# Reading a nanobody's interface with a DUF2384 protein

The target is a DUF2384 domain-containing protein from Chromatiales, and the sequence here may be just one domain of it. The binding site is mostly helical, with some loop residues.

Target sequence: MTLAVATNNASKDKAMVLAKALFNAGRGLGLSQTLIGRIVGKNRSTITRSGVDPESQNGQLALLLVRCYRSLYALMDGNEEQMKHWMHTPNRHTGGIPAEQMLSVAGLVHVYDYLEAIRGKV

Starting nanobody (VHH): EVQLQESGGGLVQAGGSLRLSCAASGSISSISILGWYRQAPGKQREVVAVITNYGLTSYVDSVKGRFTISRDNAKNTVYLQMNSLKPEDTAVYYCNVRDLSRDFTSEWGKGTLVTVSS

Co-folded model of the target and the binder:
């Protein structure tokens, strides 16, 4: 009983930490909490109450979104207005509007790959 | 560490079909995204299809309805079934494993050439 409870608390803590990182990334990118839910496949209220398990499908997508945020943050020297503008402006190099592209897993991966390439990863 | 080997490429007439296979040696992390990418001459490598460990699939618009990604966990293999092939699908196709637990590191195969003649 006590050991199982301790294990559940550790798993819950990781899930809540990821949820916090996810919502922070969404705010910096100019994505609503509703849109973030669509991207990761888990509605906003459930994310708030229960977090996002890093080892779940939803957690994999959340981790990728957080990484996109951190890459863009580094590229724009933390200028959130430039970051939000980039997310919502048609981009010839990604082939669309990044915020719209990220609504599919293939699009999310594509945007991530672009951001990593221009950060100097070759 | 994982190593990837693609197979199944070749020359096919437009309207034909091919099935690509990607065999992985080693363990694939439980939080990995597997995928197929392609690079046509003079173009950037682009994502074609991805599949998560939980079976969620996603495709670029140009191949939706024609291509199907799948995986066989017992064989540690990912597949790309390509139907209704067009000359525009001509490219080198690469298998990819993106390990989200290892700093989002990608492992790539060597690629397999698909040529679609009209």
């Amino acid at each position: 009983m006590t050991l199982a409870v301790a294990t559940n608390n550790a798993s819950k803590d990781k899930a809540m930490v990821l949820a916090k990182a996810l919502f922070n990334a969404g705010r910096g990118l100019g994505l609503s909490q509703t849109l973030i839910g669509r991207i990761v496949g888990k509605n906003r209220s459930t994310i708030t109450r229960s977090g996002v398990d890093p080892e779940s499908q939803n957690g994999q997508l959340a981790l990728l979104l957080v990484r996109c945020y951190r890459s863009l943050y580094a590229l724009m020297d933390g200028n959130e207005e430039q970051m939000k503008h980039w997310m919502h402006t048609p981009n010839r190099h990604t082939g669309g509007i990044p915020a719209e592209q990220m609504l599919s897993v293939a699009g999310l991966v594509h945007v991530y790959d672009y951001l990593e390439a221009i950060r100097g990863k070759v | 560490e994982v190593q990837l080997q693609e197979s199944g490429g070749g020359l096919v007439q437009a309207g034909g079909s091919l099935r690509l296979s990607c065999a992985a040696s080693g363990s694939i992390s439980s939080i990995s995204i597997l995928g197929w990418y392609r690079q046509a001459p003079g173009k950037q490598r682009e994502v074609v299809a991805v599949i998560t460990n939980y079976g969620l699939t996603s495709y670029v618009d140009s191949v939706k309805g024609r291509f199907t990604i799948s995986r066989d966990n017992a064989k540690n293999t990912v597949y790309l079934q390509m139907n209704s092939l067009k000359p525009e699908d001509t490219a080198v196709y690469y298998c990819n494993v993106r390990d989200l637990s290892r700093d989002f590191t990608s492992e790539w195969g060597k690629g397999t050439l698909v040529t679609v003649s009209s």

Numbering runs sequentially along each chain, without an antibody scheme. The site lies mainly within target residues E55 to R67 and S104 to D113. Residues belong to the nanobody unless marked as the target's.

All structures and binding outcomes here are computed, and none is measured. Each mutant is made from the best design so far and compared with it, and its swaps are carried forward only where stated.

## CDR2 and the loops beside it

What does Y54N+S58T in CDR2, with D103K in CDR3, do to the starting design?

Result: Predicted affinity decreases sharply. Originally, Y54 lies against target S56 and Q57, S58 hydrogen-bonds to the backbone of target A106, and D103 forms a salt bridge with target R67. The mutant cannot be placed reliably. Lysine may be repelled by that arginine, but no single swap can be blamed.

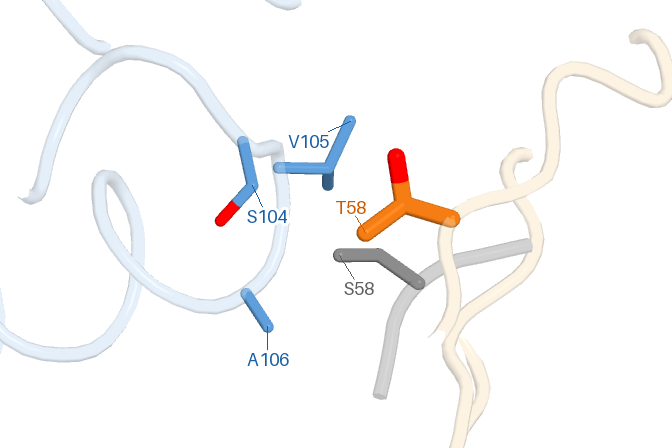
S58T near target S104, V105 and A106, with the old side chain gray, the new one orange and target residues blue. Throughout, dashed lines are the polar contacts of just the one model drawn; only those that persist from model to model count as bonds in the text.

How does I31G+S32N in CDR1, with Y54F in CDR2, fare?

Result: This mutant is expected to be a stronger binder and becomes the best design so far. Glycine gives up most of I31's contact with target E55 and Q60, while position 32 still only grazes target Q60. F54 stays against target S56 and Q57 but, lacking a hydroxyl, loses the hydrogen bond to the backbone of target E55. Nearby, N53 gains one to target Q60. The credit belongs to the swaps as a set.

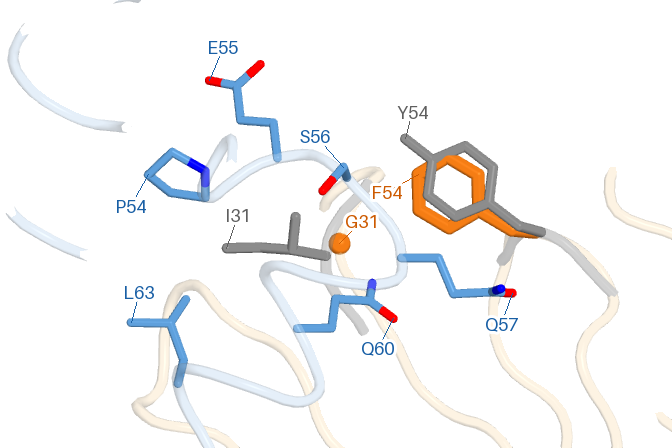
Y54F and I31G with target E55, S56, Q57 and Q60.

What follows from G31I in CDR1 plus F54G+L56I in CDR2?

Result: The combination is predicted to be very harmful. I31 again reaches target E55 and Q60, but G54 has no ring to cover target S56 and Q57, and I56 loses leucine's hold on target Q57 and V105. Hydrogen bonds from Y37 to target D113 and N53 to target Q60 also vanish. Added CDR1 contact apparently cannot offset these losses.

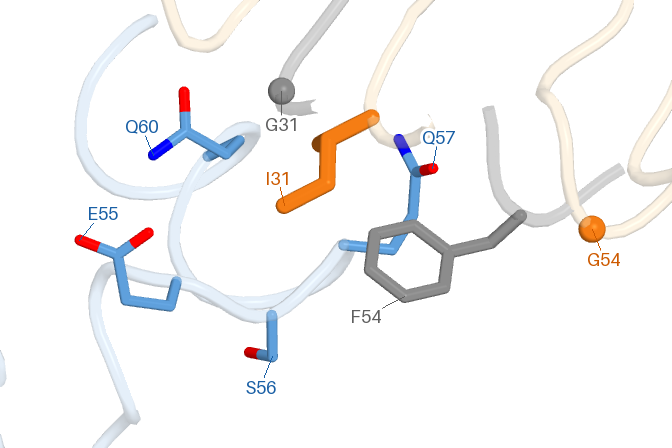
G31I and F54G with target E55, S56, Q57 and Q60.

What happens with I33P+L56I, in CDR1 and CDR2?

Result: A much weaker binder is expected. I33 had only brushed target Q60 and L64, while L56 had rested on target Q57 and V105. No dependable bound structure emerges. Proline could distort CDR1, and isoleucine, branching nearer the backbone, may fit less well than leucine.

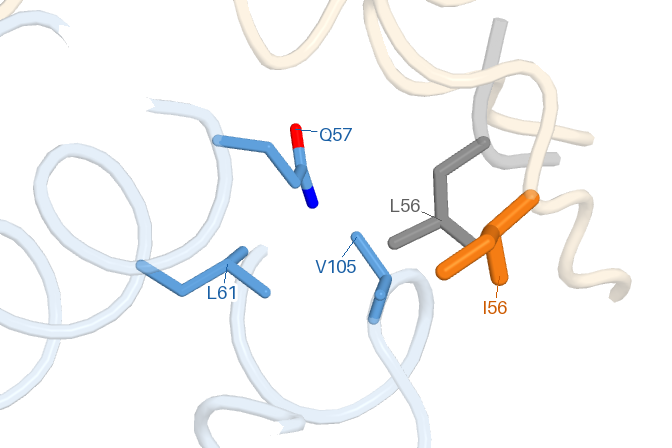
L56I near target Q57, L61 and V105.

## Along the CDR2 strands

How does the design respond to T52L+Y59L, both in CDR2?

Result: The pair is predicted to be neutral and is not kept. T52's hydrogen bond to target Q57 gives way to leucine packing against target Q57, Q60 and L61, and N53 loses its bond to target Q60. Position 59 skims target A106 either way. Nonpolar contact seems to compensate for the lost polar bonds.

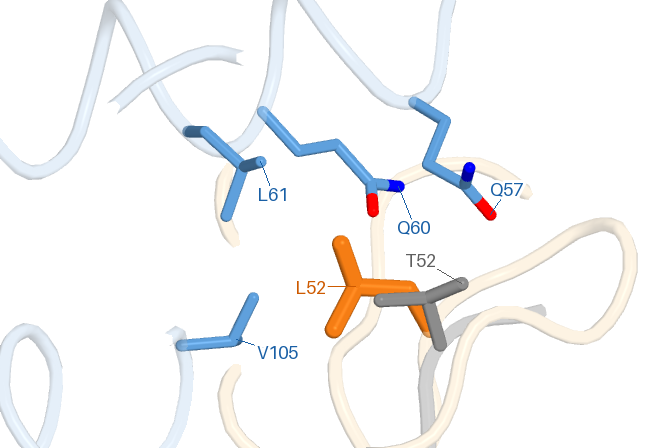
T52L with target Q57, Q60, L61 and V105.

What is the effect of S58F alone in CDR2?

Result: It is predicted to be severely damaging. Serine sits against target V105 and A106 and hydrogen-bonds to the backbone of both. With phenylalanine, the binding position becomes uncertain. The ring has no hydroxyl and is probably too large for so close an approach.

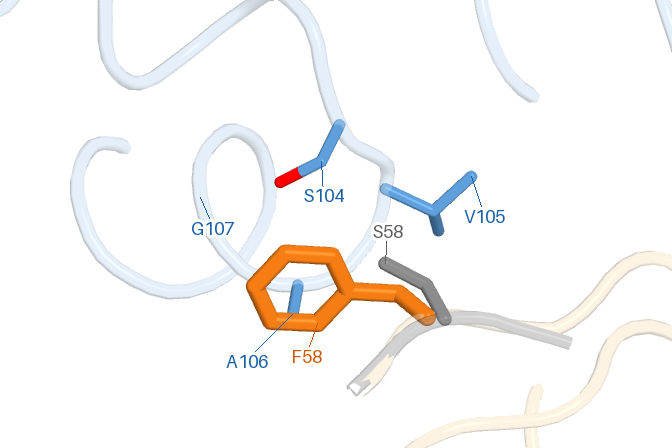
S58F, laid onto the earlier design's pose, near target S104, V105, A106 and G107.

## The CDR1 and CDR3 loops

What comes of N32L in CDR1 plus D103E in CDR3?

Result: Predicted affinity decreases steeply. L32 loses asparagine's faint contact with target Q60. D103 had leaned on target R67 and made a backbone hydrogen bond to target Y112, whereas E103 scarcely reaches the arginine. N53's bond to target Q60 also goes. Keeping the negative charge is not enough here, though either swap could be responsible.

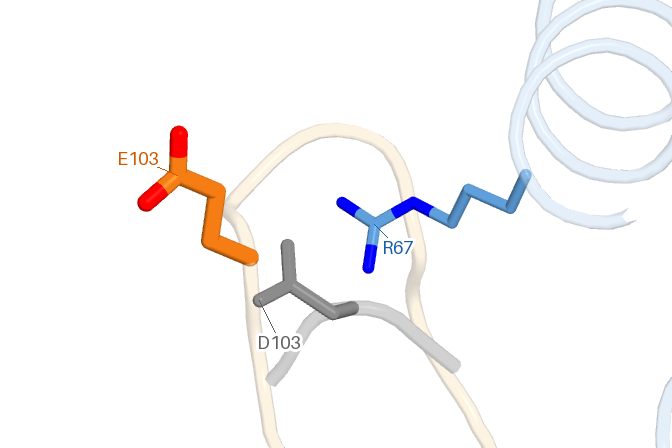
D103E with target R67.

And what of S101N, also in CDR3?

Result: The swap is predicted to be beneficial, and this mutant is now the best design so far. Neither serine nor asparagine touches the target consistently, so the effect is presumably indirect, perhaps through loop shape. Among other shifts, R98 moves its packing from target V109 to Y112, L100 moves from target L63 to Q60, and framework V47 regains target H110.

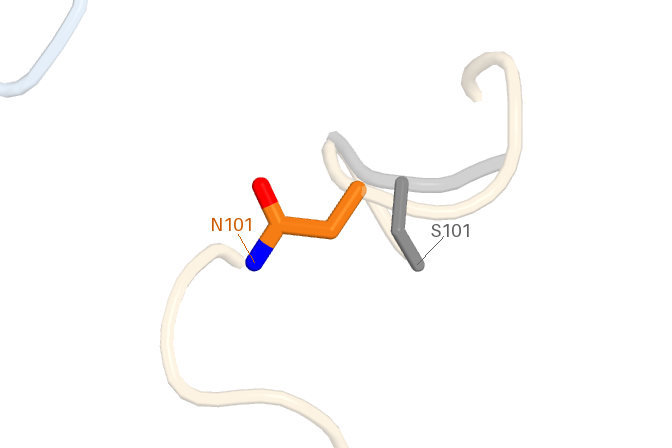
S101N, with no target residue close enough to draw.

## Facing the target helix from V105 to D113

How does S58Y in CDR2 fare?

Result: It is predicted to be strongly deleterious. Serine's backbone hydrogen bonds and close fit at target V105 and A106 give way to a complex that cannot be modelled with confidence. Tyrosine has a hydroxyl, but at the far end of a bulky ring, probably out of position to substitute.

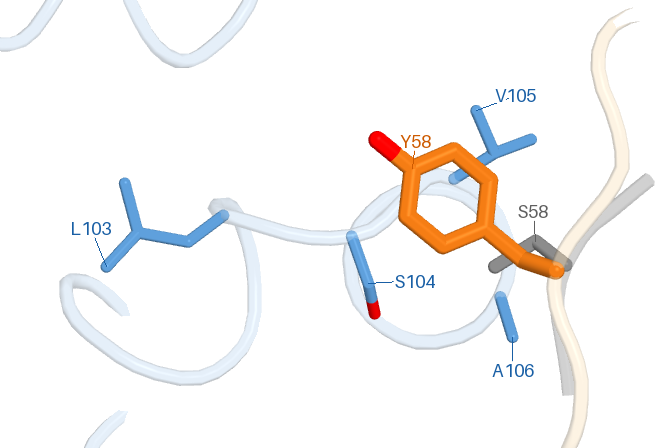
S58Y near target L103, S104, V105 and A106.

What does R98A do in CDR3?

Result: The mutant is expected to be a far weaker binder. Arginine lies against target Y112 and forms a salt bridge with target D113, and short, uncharged alanine does neither. F104 also loses target L63, L64 and R67, suggesting that position 98 helps hold the rest of CDR3 in place.

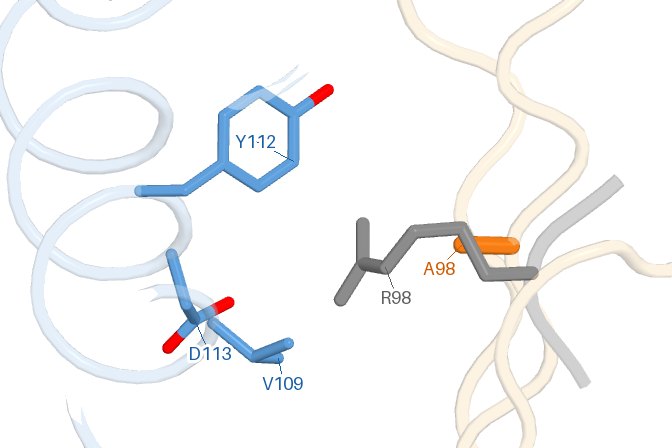
R98A with target V109, Y112 and D113.

## CDR2 at target Q57 and V105

What changes with T52M?

Result: It is predicted to be tolerated, with no clear gain, so T52 stays. Methionine trades the hydrogen bond to target Q57 for contact with target Q60, L61 and V105, while N53 and F54 lose their hold on target Q60. As with leucine, there seems to be room for a larger nonpolar side chain, at some cost to its neighbours.

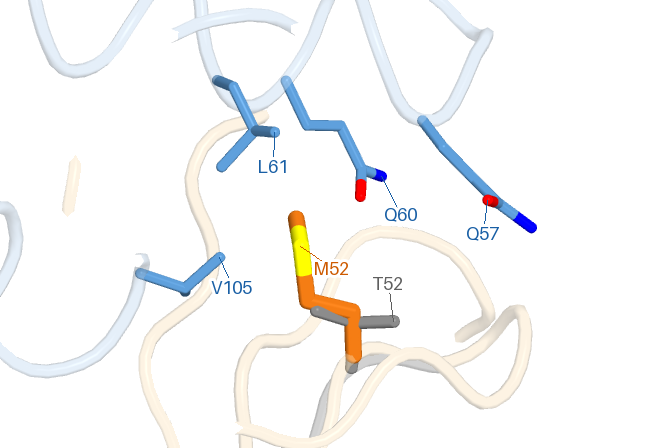
T52M with target Q57, Q60, L61 and V105.

What about S58D, which brings a negative charge?

Result: Predicted affinity decreases greatly. Yet aspartate keeps serine's packing and backbone hydrogen bonds at target V105 and A106, so the contacts do not explain the drop. One possibility is the cost of stripping water from a charge beside these nonpolar residues.

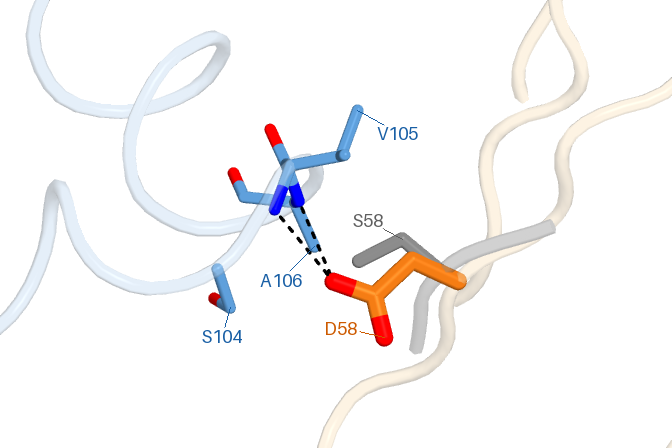
S58D with target S104, V105 and A106.

How does G31H+F54S, spanning CDR1 and CDR2, compare?

Result: The pair is predicted to be highly damaging. Histidine adds hydrogen bonds to target E55 that glycine lacked, and serine adds one to target Q57. However, F54 had covered target S56, Q57 and Q60, and serine reaches only Q57. The ring's breadth may matter more than the new bonds, although the swaps are not tested separately.

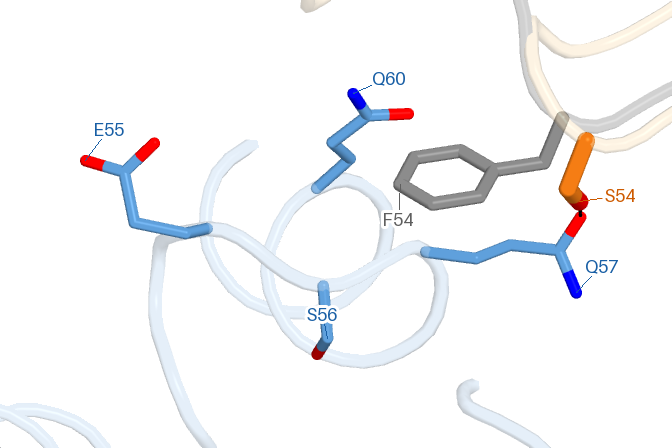
F54S with target E55, S56, Q57 and Q60.

What is the outcome of F54L+Y59R in CDR2?

Result: This mutant is expected to bind much more weakly. Leucine keeps target Q57 but loses target S56 and Q60, while R59, like tyrosine, hardly meets target A106. Being nonpolar may not suffice at position 54 without a flat ring, though the added charge at 59 could also contribute.

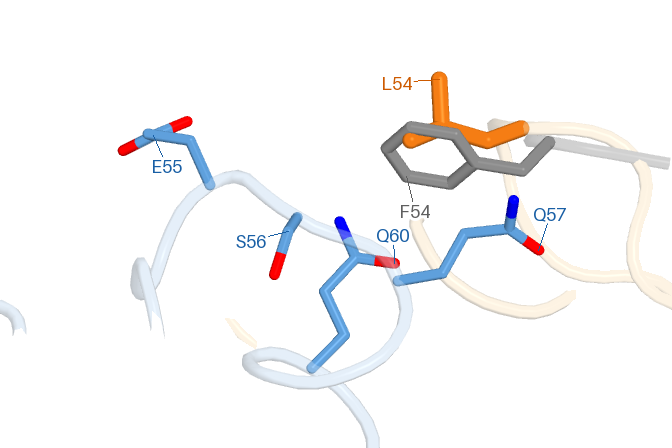
F54L with target E55, S56, Q57 and Q60.

## CDR3 and its partner loops

What does G55L in CDR2 plus R98K in CDR3 bring?

Result: Predicted affinity increases, making this the best design so far. Lysine preserves arginine's contact with target Y112 and its salt bridge to target D113. Position 55 has no stable target contact before or after. Elsewhere, Y37 settles against target D113, V50 reaches target V109, and F104 gains a backbone hydrogen bond to target Y112. The fit appears closer, but neither swap can be credited alone.

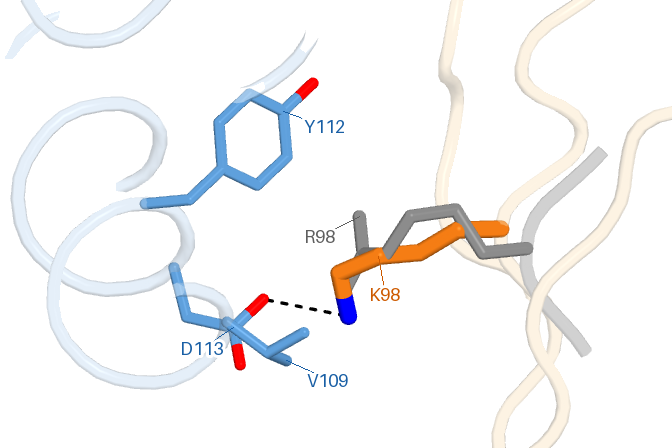
R98K with target V109, Y112 and D113.

What happens with S58L in CDR2 and L100V+F104Y in CDR3?

Result: Together they are predicted to be very deleterious. Beforehand, S58 bonds to the backbone of target A106, L100 touches target Q60, and F104 nestles among target L63, R67 and Y112. Afterwards, no trustworthy arrangement is found. Earlier swaps at position 58 make leucine a suspect, but the other two may share the blame.

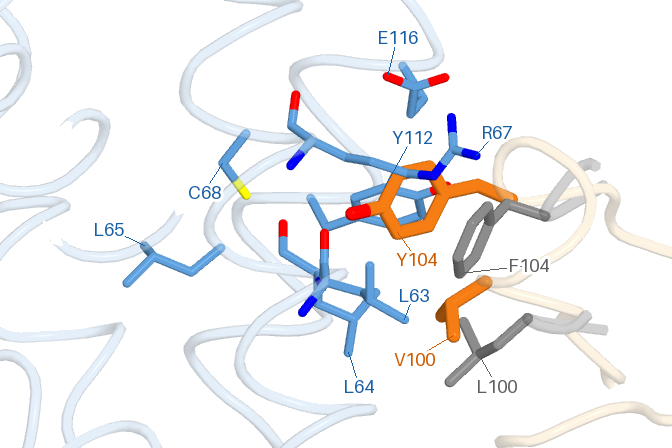
F104Y and L100V, laid onto the earlier design's pose, near target L63, L64, R67 and Y112.

How does K98R+L100Q+F104Y, all in CDR3, turn out?

Result: Predicted affinity decreases by a wide margin. R98 keeps the salt bridge to target D113 but loses target Y112. Q100 leaves target Q60 for L64 and a backbone hydrogen bond to target R67. Y104 makes none of phenylalanine's contacts. Since arginine served in earlier designs, the other swaps are likelier causes, and tyrosine's hydroxyl may suit this partly nonpolar patch poorly.

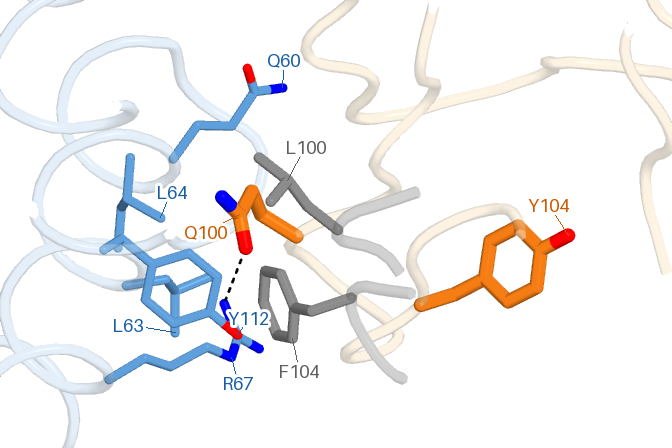
F104Y and L100Q with target Q60, L63, L64, R67 and Y112.

What is the effect of I33L in CDR1 plus L56P in CDR2?

Result: The pair is predicted to be severely harmful. Position 33 remains marginal, brushing target L64 but no longer V109. Proline loses leucine's contact with target Q57 and V105, and F54 slips off target S56, although L55 now meets target L61. Proline's short, rigid ring may both lack reach and reshape the loop.

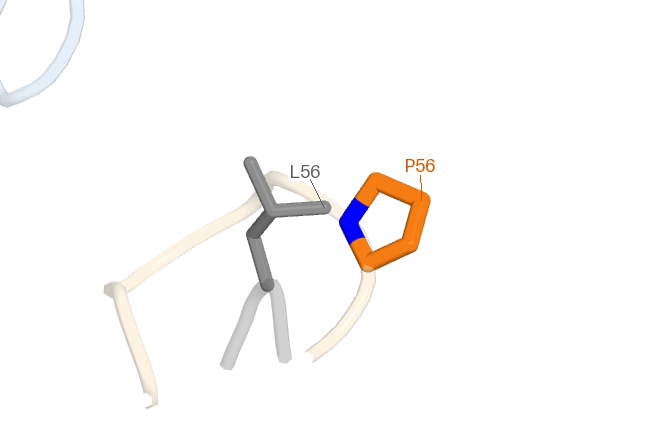
L56P, with the old binder laid onto the new pose and no target residue close enough to draw.

## What this target wants from a binder

The best design overall carries I31G+S32N+Y54F+G55L+R98K+S101N. It is expected to be a much stronger binder than the start, and its interface is modelled with confidence.

Final nanobody: EVQLQESGGGLVQAGGSLRLSCAASGSISSGNILGWYRQAPGKQREVVAVITNFLLTSYVDSVKGRFTISRDNAKNTVYLQMNSLKPEDTAVYYCNVKDLNRDFTSEWGKGTLVTVSS

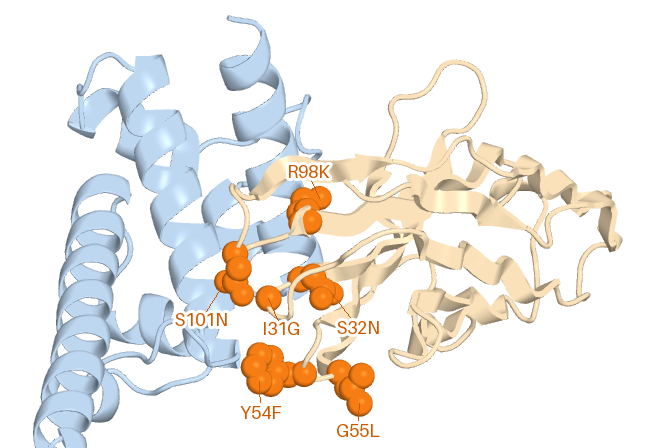
The whole final complex, with the target pale blue, the binder pale orange and side chains that differ from the start as orange spheres.

In CDR2, the predictions favor serine at 58, close against target V105 and A106, an aromatic ring at 54 over target S56, Q57 and Q60, and leucine at 56 against target Q57 and V105. The evidence for 54 and 56 comes only from combined swaps. T52 and N53 hydrogen-bond to target Q57 and Q60, though 52 also accepts leucine or methionine.

In CDR3, they favor a long, positive side chain at 98 to pair with target D113, and asparagine over serine at 101. Less directly, they support keeping L100, D103 and F104, the last amid target L63, R67 and Y112. Y37, V47 and V50, never swapped, complete the contact with the target helix from V105 to D113.

The predictions argue most clearly against aromatic or acidic residues at 58 and alanine at 98. Mutants with a non-aromatic 54, tyrosine at 104, isoleucine at 56, or proline at 33 or 56 also fare badly, always alongside other swaps.